# Tuning a nanobody against PemK

Our target was the growth inhibitor PemK from Acetobacteraceae.

Target sequence: PLPDPEPGLVISYEFLWSHEADDGQDRGNKIRPALILLVTTENHEKTVWVSPITHTEPNNEIDGVEIPERVRNFLGLDNKRQWIIVNEINSFRWPGIDVYPLVYSSGTYEYGTIPPKLFDIVKNAQSQNSINPIQRNEIR

Starting nanobody, numbered sequentially along its chain: QVQLVESGGGLVQVGGSLRLSCVVSGSFSDDDNVGWYRQAPGKRREMVADIVGGWLTVYAGSVKGRFTISRDNAKKTSYLQMNNVKPEDTGVYYCRLTDDRDYWGQGTQVTVSS

Computed backbone of the complex, before any changes:
């Protein structure tokens, strides 16, 4: 079953990049790890805000936070360098249609939770950016 | 119990600036969501800017780089600084506060003249 969403949790998610949305897409091109930044609740409904994780090094240091090797291992991410991109955000009503199970773990949708110190680094980096989030569709 | 009162609306020329204020009476926690929404005649109310969870600041694409949202927790006040305004910014601007419930102000009119 789906987990209860919490800040710091990394989920398996079909993230929609701003350039993909600009091209007219309503789906991302692939499923990737995504970090939950916040969960807000209105009238017993949860909205989740996520940043994507990518193997592509950001051009500017303020655009992303590298995930240390020890954290990648703990989460079960692959052993390639990866960054949390803090200037791209999707928001969606939980549970979202773009949340997918891990390939080899039927019924599991999450990698795990990042350490609090790394989460604080992400928050500080995000605060340096002016963000237009993409609100994802509830149905397709 | 919680009331929101917007002020600062009015007539502004294209390219000009305007600052909206929203004073909250009642409970105003540091981690409450505060935001500004707007509604043009015949259109849906849309998000302009939000401070989510007290720290995550987001903007509509149409205002990114031109508008700035801020909050003063001591004064229980939210601000929307509108710079380089455009005719499409015309509408009624509503302050929003969300904790467990959703609270709205009565709105303040902003009219951008050409």
């Amino acid at each position: 079953p789906l987990p209860d969403p919490e800040p710091g949790l990394v989920i398996s998610y079909e993230f929609l990049w701003s350039h993909e949305a600009d091209d007219g897409q309503d789906r991302g091109n692939k499923i990737r790890p995504a970090l939950i930044l916040l969960v807000t609740t209105e009238n017993h409904e949860k909205t989740v805000w996520v940043s994507p994780i990518t193997h592509t090094e950001p051009n500017n240091e303020i655009d992303g936070v590298e995930i240390p090797e020890r954290v990648r291992n703990f989460l079960g991410l692959d052993n390639k360098r990866q960054w949390i991109i803090v200037n791209e955000i999707n928001s969606f009503r939980w549970p979202g249609i773009d949340v997918y199970p891990l390939v080899y773990s039927s019924g599991t949708y999450e990698y795990g939770t990042i350490p609090p110190k790394l989460f604080d680094i992400v928050k500080n980096a995000q605060s340096q950016n002016s963000i237009n989030p993409i609100q994802r569709n509830e149905i397709r | 119990q919680v009331q929101l009162v917007e002020s600062g609306g009015g007539l502004v020329q294209v390219g000009g600036s305007l600052r909206l204020s929203c004073v909250v009476s009642g409970s105003f926690s540091d981690d409450d969501n505060v935001g500004w929404y707007r509604q043009a005649p015949g259109k849906r109310r849309e998000m302009v800017a939000d401070i989510v969870g007290g720290w995550l600041t987001v903007y509509a694409g149409s205002v990114k780089g031109r508008f700035t949202i801020s909050r003063d927790n001591a004064k229980k006040t939210s601000y929307l600084q509108m710079n380089n305004v455009k005719p499409e910014d015309t509408g009624v601007y509503y302050c929003r506060l969300t904790d467990d419930r959703d609270y709205w102000g009565q709105g303040t009119q902003v009219t951008v003249s050409s």

Every structure and binding effect here was predicted by computation, and none should be taken as an experimental finding.

## Step 1: V58T

We began with V58T in the binder's CDR2, where Val58 rested against target Pro133. With this mutation, binding was expected to fall sharply relative to the starting sequence, which remained our working design. No reliable binding pose emerged. Threonine is about the size of valine, so its hydroxyl may have been unwelcome on a nonpolar surface.

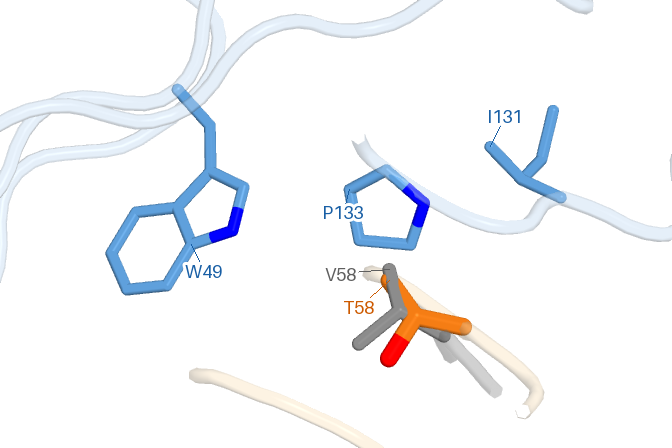
V58T, with the old side chain in gray, the new one in orange, and target Trp49, Ile131 and Pro133 in blue. Only one of the repeated predictions is pictured each time, with dashes for its possible hydrogen bonds; only those that persist from model to model count as bonds in the text.

## Step 2: D100G

D100G took us to CDR3, where binder Asp100 had no steady contact with PemK. This form was predicted to perform better than the working design, and it took over. Gly100 only brushed target Thr41, Glu42 and Asn43. The gain plausibly came from removing a negative charge near that glutamate, or from freeing the backbone.

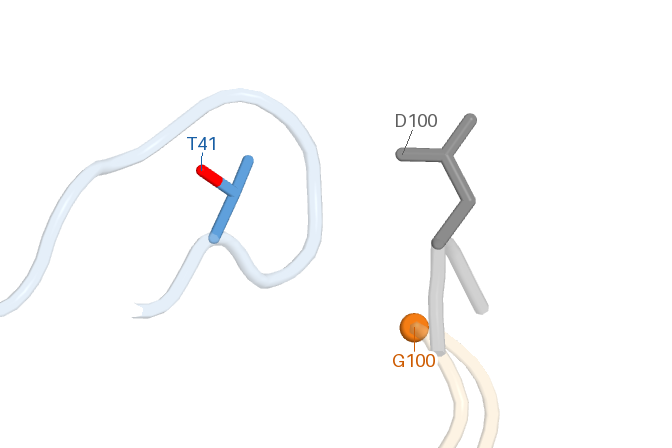
D100G beside target Thr41.

## Step 3: F28L+T98N

F28L+T98N changed binder Phe28, a CDR1 residue with no lasting target contact, and Thr98, which grazed target Glu42. Swapping in the pair left predicted binding about the same, so neither was kept. Leu28 found no partner and Asn98 still only grazed the glutamate, consistent with an interface that had hardly changed.

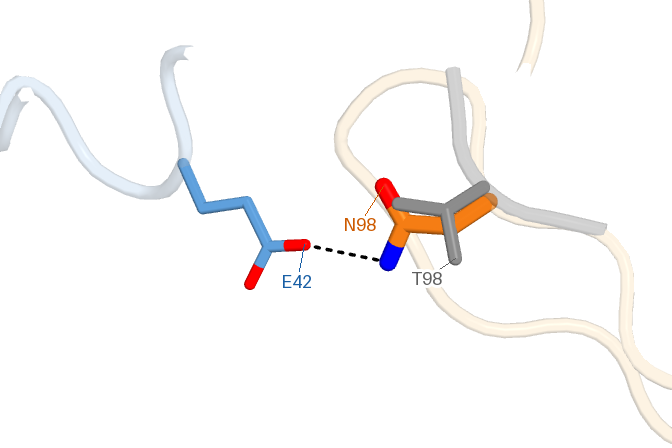
T98N beside target Glu42.

## Step 4: T57I+D102G

Before T57I+D102G, binder Thr57 made a backbone hydrogen bond to target Gln126, and binder Asp102 sat near the like charge of target Glu42. With both mutations, binding was expected to increase, and this became the working design.

Ile57 lightly touched target Ile131, and Gly102 skimmed target Glu42. Elsewhere, binder Trp55, Leu56 and Thr98 gained packing against target Gln126, Leu37 and Glu42, respectively. Relief of charge repulsion was an appealing explanation, although neither mutation was tested alone.

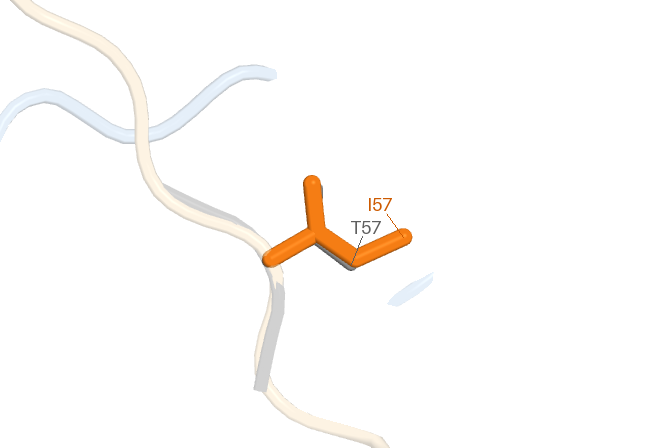
T57I, with no target residue near enough to be drawn.

## Step 5: G53Y

G53Y put an aromatic ring in CDR2, where binder Gly53 just reached target Leu38. In the prediction, this form performed far worse than the working design and was dropped. It could not be placed on PemK with confidence. Perhaps there was no room for a side chain, or the loop needed a backbone shape that glycine adopts most easily.

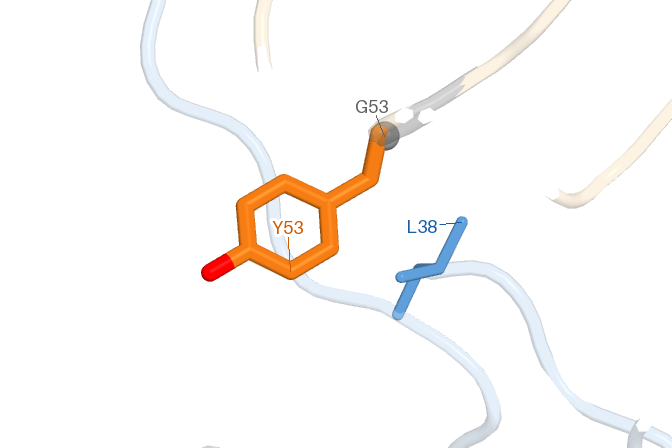
G53Y beside target Leu38.

## Step 6: Y59F

Y59F removed the hydroxyl from binder Tyr59, which lay against target Ser130 and shared a backbone hydrogen bond with target Ile131. The swap gave an about equally good predicted binder, and the working design kept its tyrosine. Phe59 preserved both interactions, although binder Leu56 slipped off target Leu37. The hydroxyl seemed dispensable, as you might expect when the hydrogen bond runs between main chains.

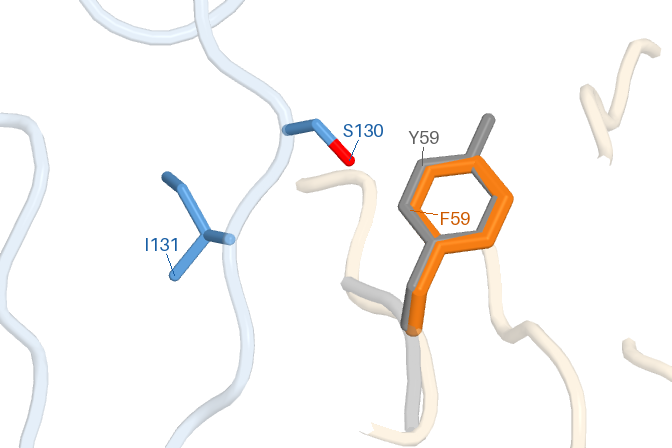
Y59F with target Ser130 and Ile131.

## Step 7: L56Y

L56Y enlarged binder Leu56, which nestled among target Leu37, Leu38, Trp49, Ile89 and Gln126. With tyrosine there, binding was expected to drop far below that of the working design, so leucine stayed.

Tyr56 formed hydrogen bonds to target Gln126 and the Ile131 backbone, but lost Leu37 and Ile89. Binder Val58 shifted from target Pro133 to Trp49 and Asn132, and binder Tyr59 traded its backbone bond with target Ile131 for one to Asn132. The larger ring apparently displaced this whole stretch, at a cost the new bonds could not repay.

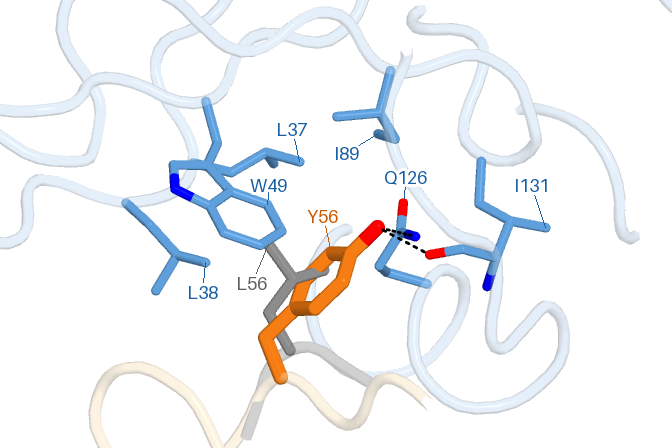
L56Y among target Leu37, Leu38, Trp49, Ile89, Gln126 and Ile131.

## Step 8: W55Y

Next door, W55Y replaced binder Trp55, which spread across target Leu37, Leu38, Lys123 and Gln126. This form was computed to perform much worse than the working design and was set aside. It had no dependable pose. Being aromatic was evidently insufficient, and the broad indole may have been needed to cover this patch.

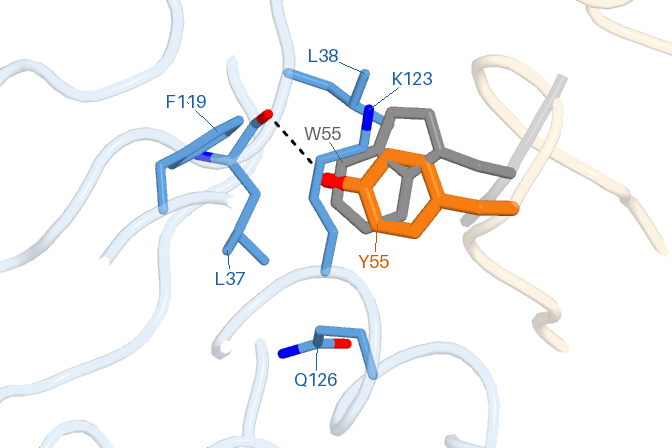
W55Y with target Leu37, Leu38, Phe119, Lys123 and Gln126.

## Step 9: R96N+T98E

R96N+T98E altered two binder residues that met target Glu42, Arg96 through a salt bridge and Thr98 through packing. Swapping them in left a far weaker predicted binder, which went no further.

Neither new residue held a steady contact. Binder Arg101 now leaned on target Glu42, but binder Gly100 lost a backbone hydrogen bond it had by then formed with target Asn43, and binder Leu56 lost target Leu37. Removing a positive charge while adding a negative one probably made the loop a poor neighbor for the glutamate.

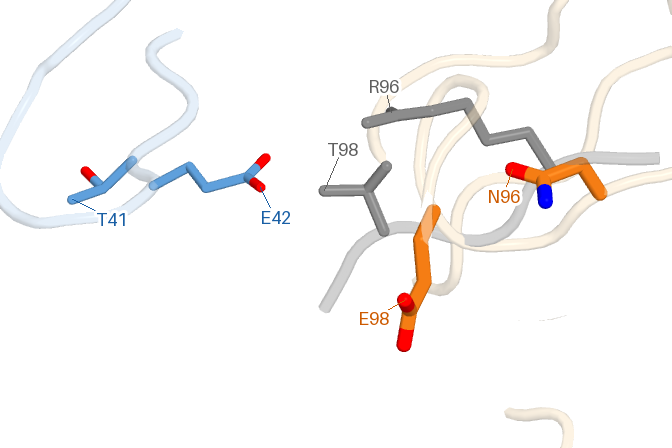
R96N+T98E near target Thr41 and Glu42.

## Step 10: N33H+V58L

In N33H+V58L, binder Asn33 had been skimming target Thr40, and binder Val58 sitting on target Pro133. Once both were replaced, binding was expected to decrease steeply, and the working design stood. Yet His33 packed against target Thr40, and Leu58 reached target Trp49 and Ile131 as well as Pro133, while binder Leu56 lost target Leu37. These contacts did not readily explain so large a decline.

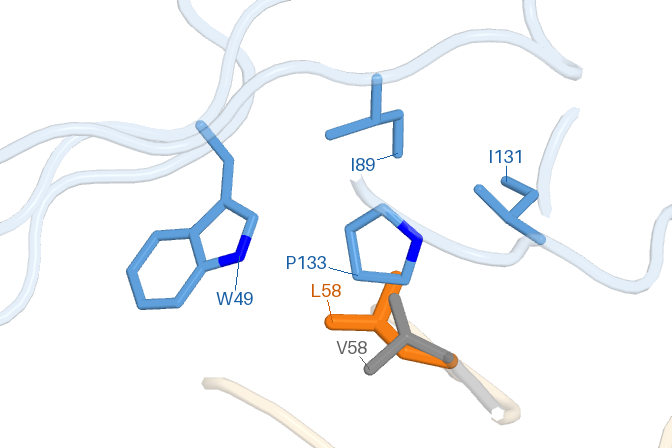
V58L with target Trp49, Ile89, Ile131 and Pro133.

## Step 11: T98N+D99N

T98N+D99N changed binder Thr98, then packed against target Glu42, and binder Asp99, which had no stable partner on PemK. This form was predicted to outperform the working design and replaced it.

Asn98 kept the packing and added a hydrogen bond to the backbone of target Thr41, while Asn99 remained unengaged. The new bond, the loss of an acidic group, or both could have helped. Remember that T98N had brought no predicted gain in step 3, with another companion and an earlier CDR3.

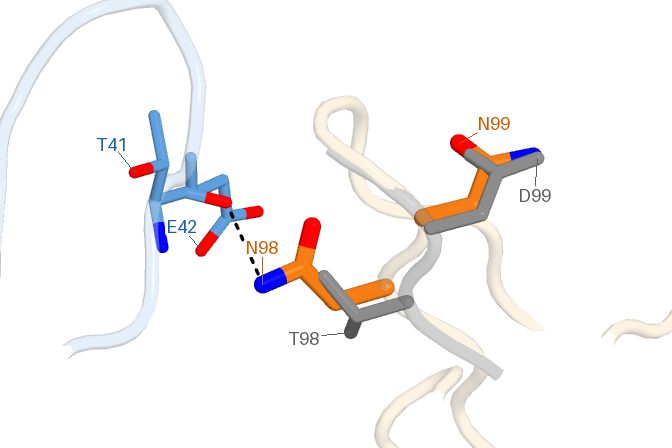
T98N+D99N near target Thr41 and Glu42.

## Step 12: N33K+V52R+G100T

N33K+V52R+G100T involved all three binder loops. Asn33 brushed target Thr40, Val52 lay against target Leu38 and Trp49, and Gly100 bonded backbone to backbone with target Asn43. These swaps left the nanobody a much weaker binder in the prediction, and all were discarded. No convincing pose was found. Arginine's charge on a hydrophobic patch was one suspect, but the three effects could not be separated.

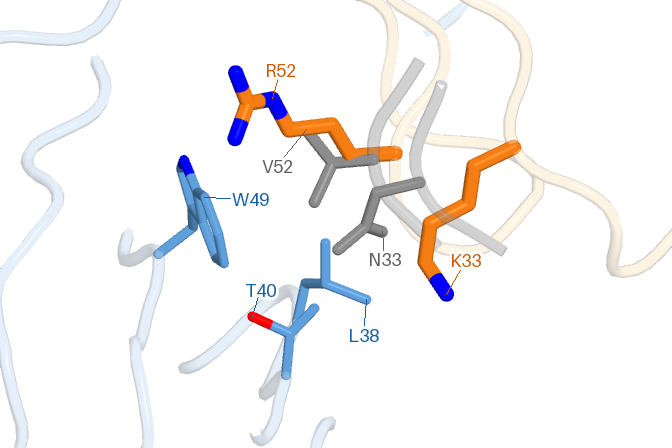
N33K+V52R with target Leu38, Thr40 and Trp49.

## Step 13: G53A

G53A added just a methyl group to binder Gly53, at the edge of target Leu38. Binding was expected to decrease greatly relative to the working design, so glycine remained. Ala53 did pack against that leucine, so the contacts offered no explanation. With both alanine and tyrosine disfavored, a need for glycine's backbone freedom looked more likely.

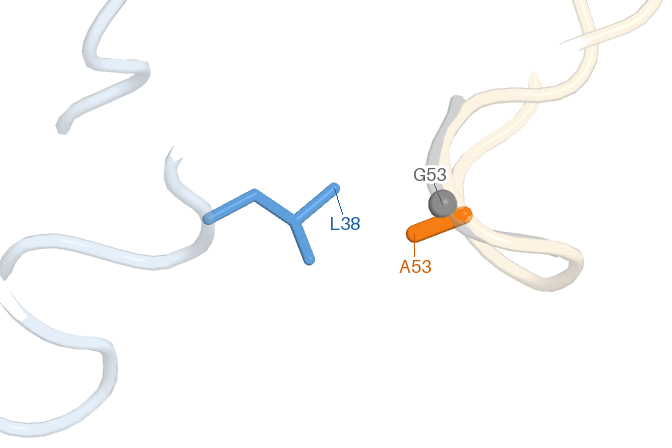
G53A beside target Leu38.

## Step 14: F28L+N33T+R101L

F28L+N33T+R101L changed three binder residues. Phe28 had no steady contact, Asn33 grazed target Thr40, and Arg101 grazed target Glu42 and Asn43. As modelled, this form performed better than the working design, and all three were carried forward. Leu28 stayed out of contact, while Thr33 and Leu101 made the same light touches as before. The contacts revealed neither the reason nor which mutation mattered.

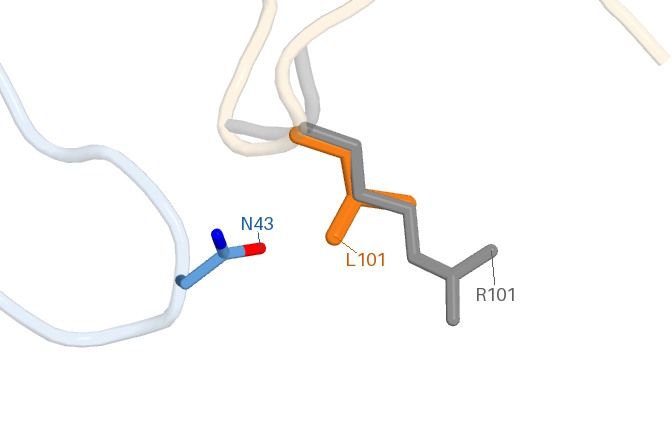
R101L beside target Asn43.

## Step 15: L56R+Y59E+G100Q

Before L56R+Y59E+G100Q, binder Leu56 sat against target Leu38, Trp49 and Ile89, while binder Tyr59 and Gly100 made main-chain hydrogen bonds with target Ile131 and Asn43, respectively. Swapping in the trio weakened predicted binding drastically, and the working design was unchanged. The variant had no trustworthy pose. Putting a charge into leucine's nonpolar site may have contributed, though either other mutation could also have hurt.

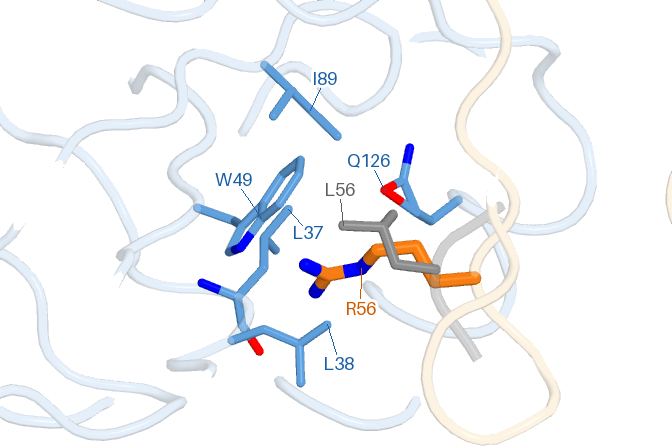
L56R, laid onto the earlier design's pose, with target Leu37, Leu38, Trp49, Ile89 and Gln126.

## Step 16: G53E

G53E brought us back to binder Gly53, now lightly touching target Leu38 and Thr40. With glutamate there, binding was expected to fall far short of the working design, and the mutation was not retained. Glu53 packed against both target residues. As with alanine, closer contact came with a poorer prediction, again suggesting that the loop relied on glycine for its shape.

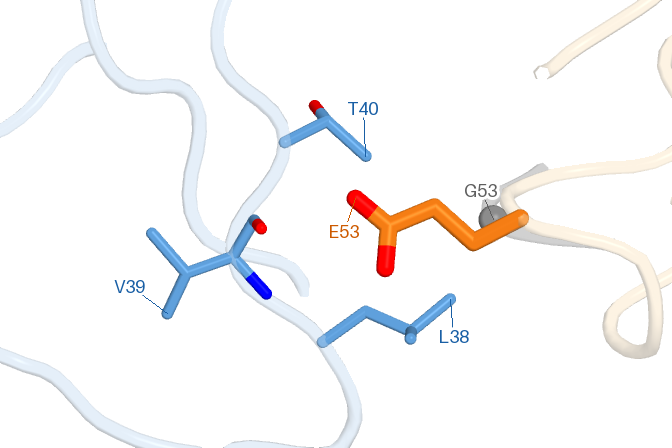
G53E with target Leu38, Val39 and Thr40.

## Step 17: W55D+R96K

W55D+R96K replaced binder Trp55, which covered target Leu37, Leu38, Lys123 and Gln126, and binder Arg96, the salt-bridge partner of target Glu42. This form was predicted to perform far worse than the working design and was left behind. Its placement on PemK was uncertain. Since lysine preserved the charge, and tryptophan had already been hard to replace, losing the indole seemed the likelier cause, though R96K was never tested alone.

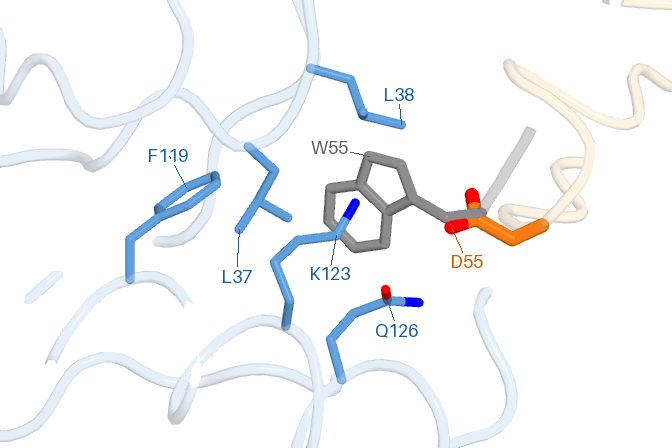
W55D with target Leu37, Leu38, Phe119, Lys123 and Gln126.

## Step 18: G53V+N98G+G100F

Before G53V+N98G+G100F, binder Gly53 skimmed target Leu38 and Thr40. Binder Asn98 lay against target Glu42 and bonded to the Thr41 backbone, and binder Gly100 paired with the backbone of target Asn43. The swaps produced a far weaker predicted binder and were not adopted. No pose could be assigned reliably. Losing Gly53 might have sufficed, but the CDR3 hydrogen bonds were also at risk.

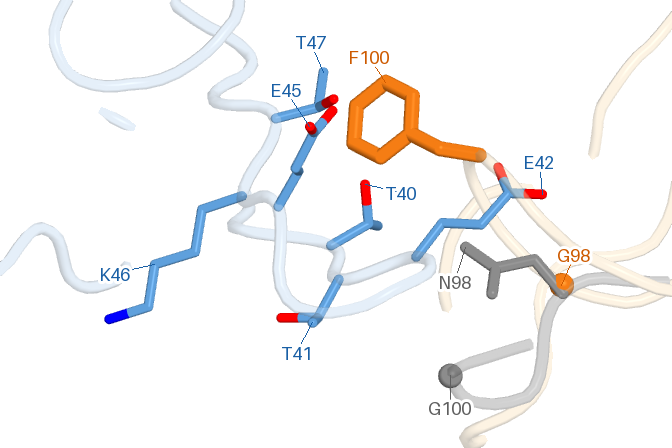
N98G+G100F, laid onto the earlier design's pose, with target Thr40, Thr41, Glu42, Glu45, Lys46 and Thr47.

## What PemK asked of a binder

The best design overall came from step 14. It carried F28L+N33T+T57I+T98N+D99N+D100G+R101L+D102G and was predicted to bind far better than the start, with a confidently modelled interface.

Final sequence: QVQLVESGGGLVQVGGSLRLSCVVSGSLSDDDTVGWYRQAPGKRREMVADIVGGWLIVYAGSVKGRFTISRDNAKKTSYLQMNNVKPEDTGVYYCRLNNGLGYWGQGTQVTVSS

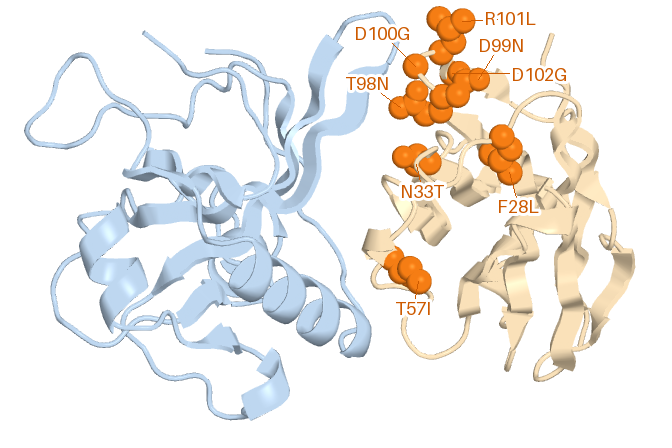
The whole final complex, with PemK in pale blue, the nanobody in pale orange, and side chains that differ from the start as orange spheres.

So what should you take away? The predictions favored keeping the hydrophobic core of CDR2. That meant a broad Trp55 over target Leu37, Leu38, Lys123 and Gln126, aliphatic Val52 and Leu56 against target Leu38 and Trp49, and a compact Val58 on target Ile131 and Pro133. Around it, binder Met47 met target Pro133, binder Lys64 met target Ser130, and either tyrosine or phenylalanine at binder position 59 supported the backbone bond to target Ile131.

In CDR3, they favored fewer acidic residues near target Glu42, with binder Arg96 supplying a salt bridge. Binder Asn98 bonded to the backbone of target Thr41, while Gly100 and Gly102 offered their own backbones to target Asn43 and Glu42, respectively.

They disfavored every replacement tried for binder Gly53, smaller residues in place of Trp55, and variants that brought bulk, polarity or charge into the aliphatic core, even when those variants made new contacts.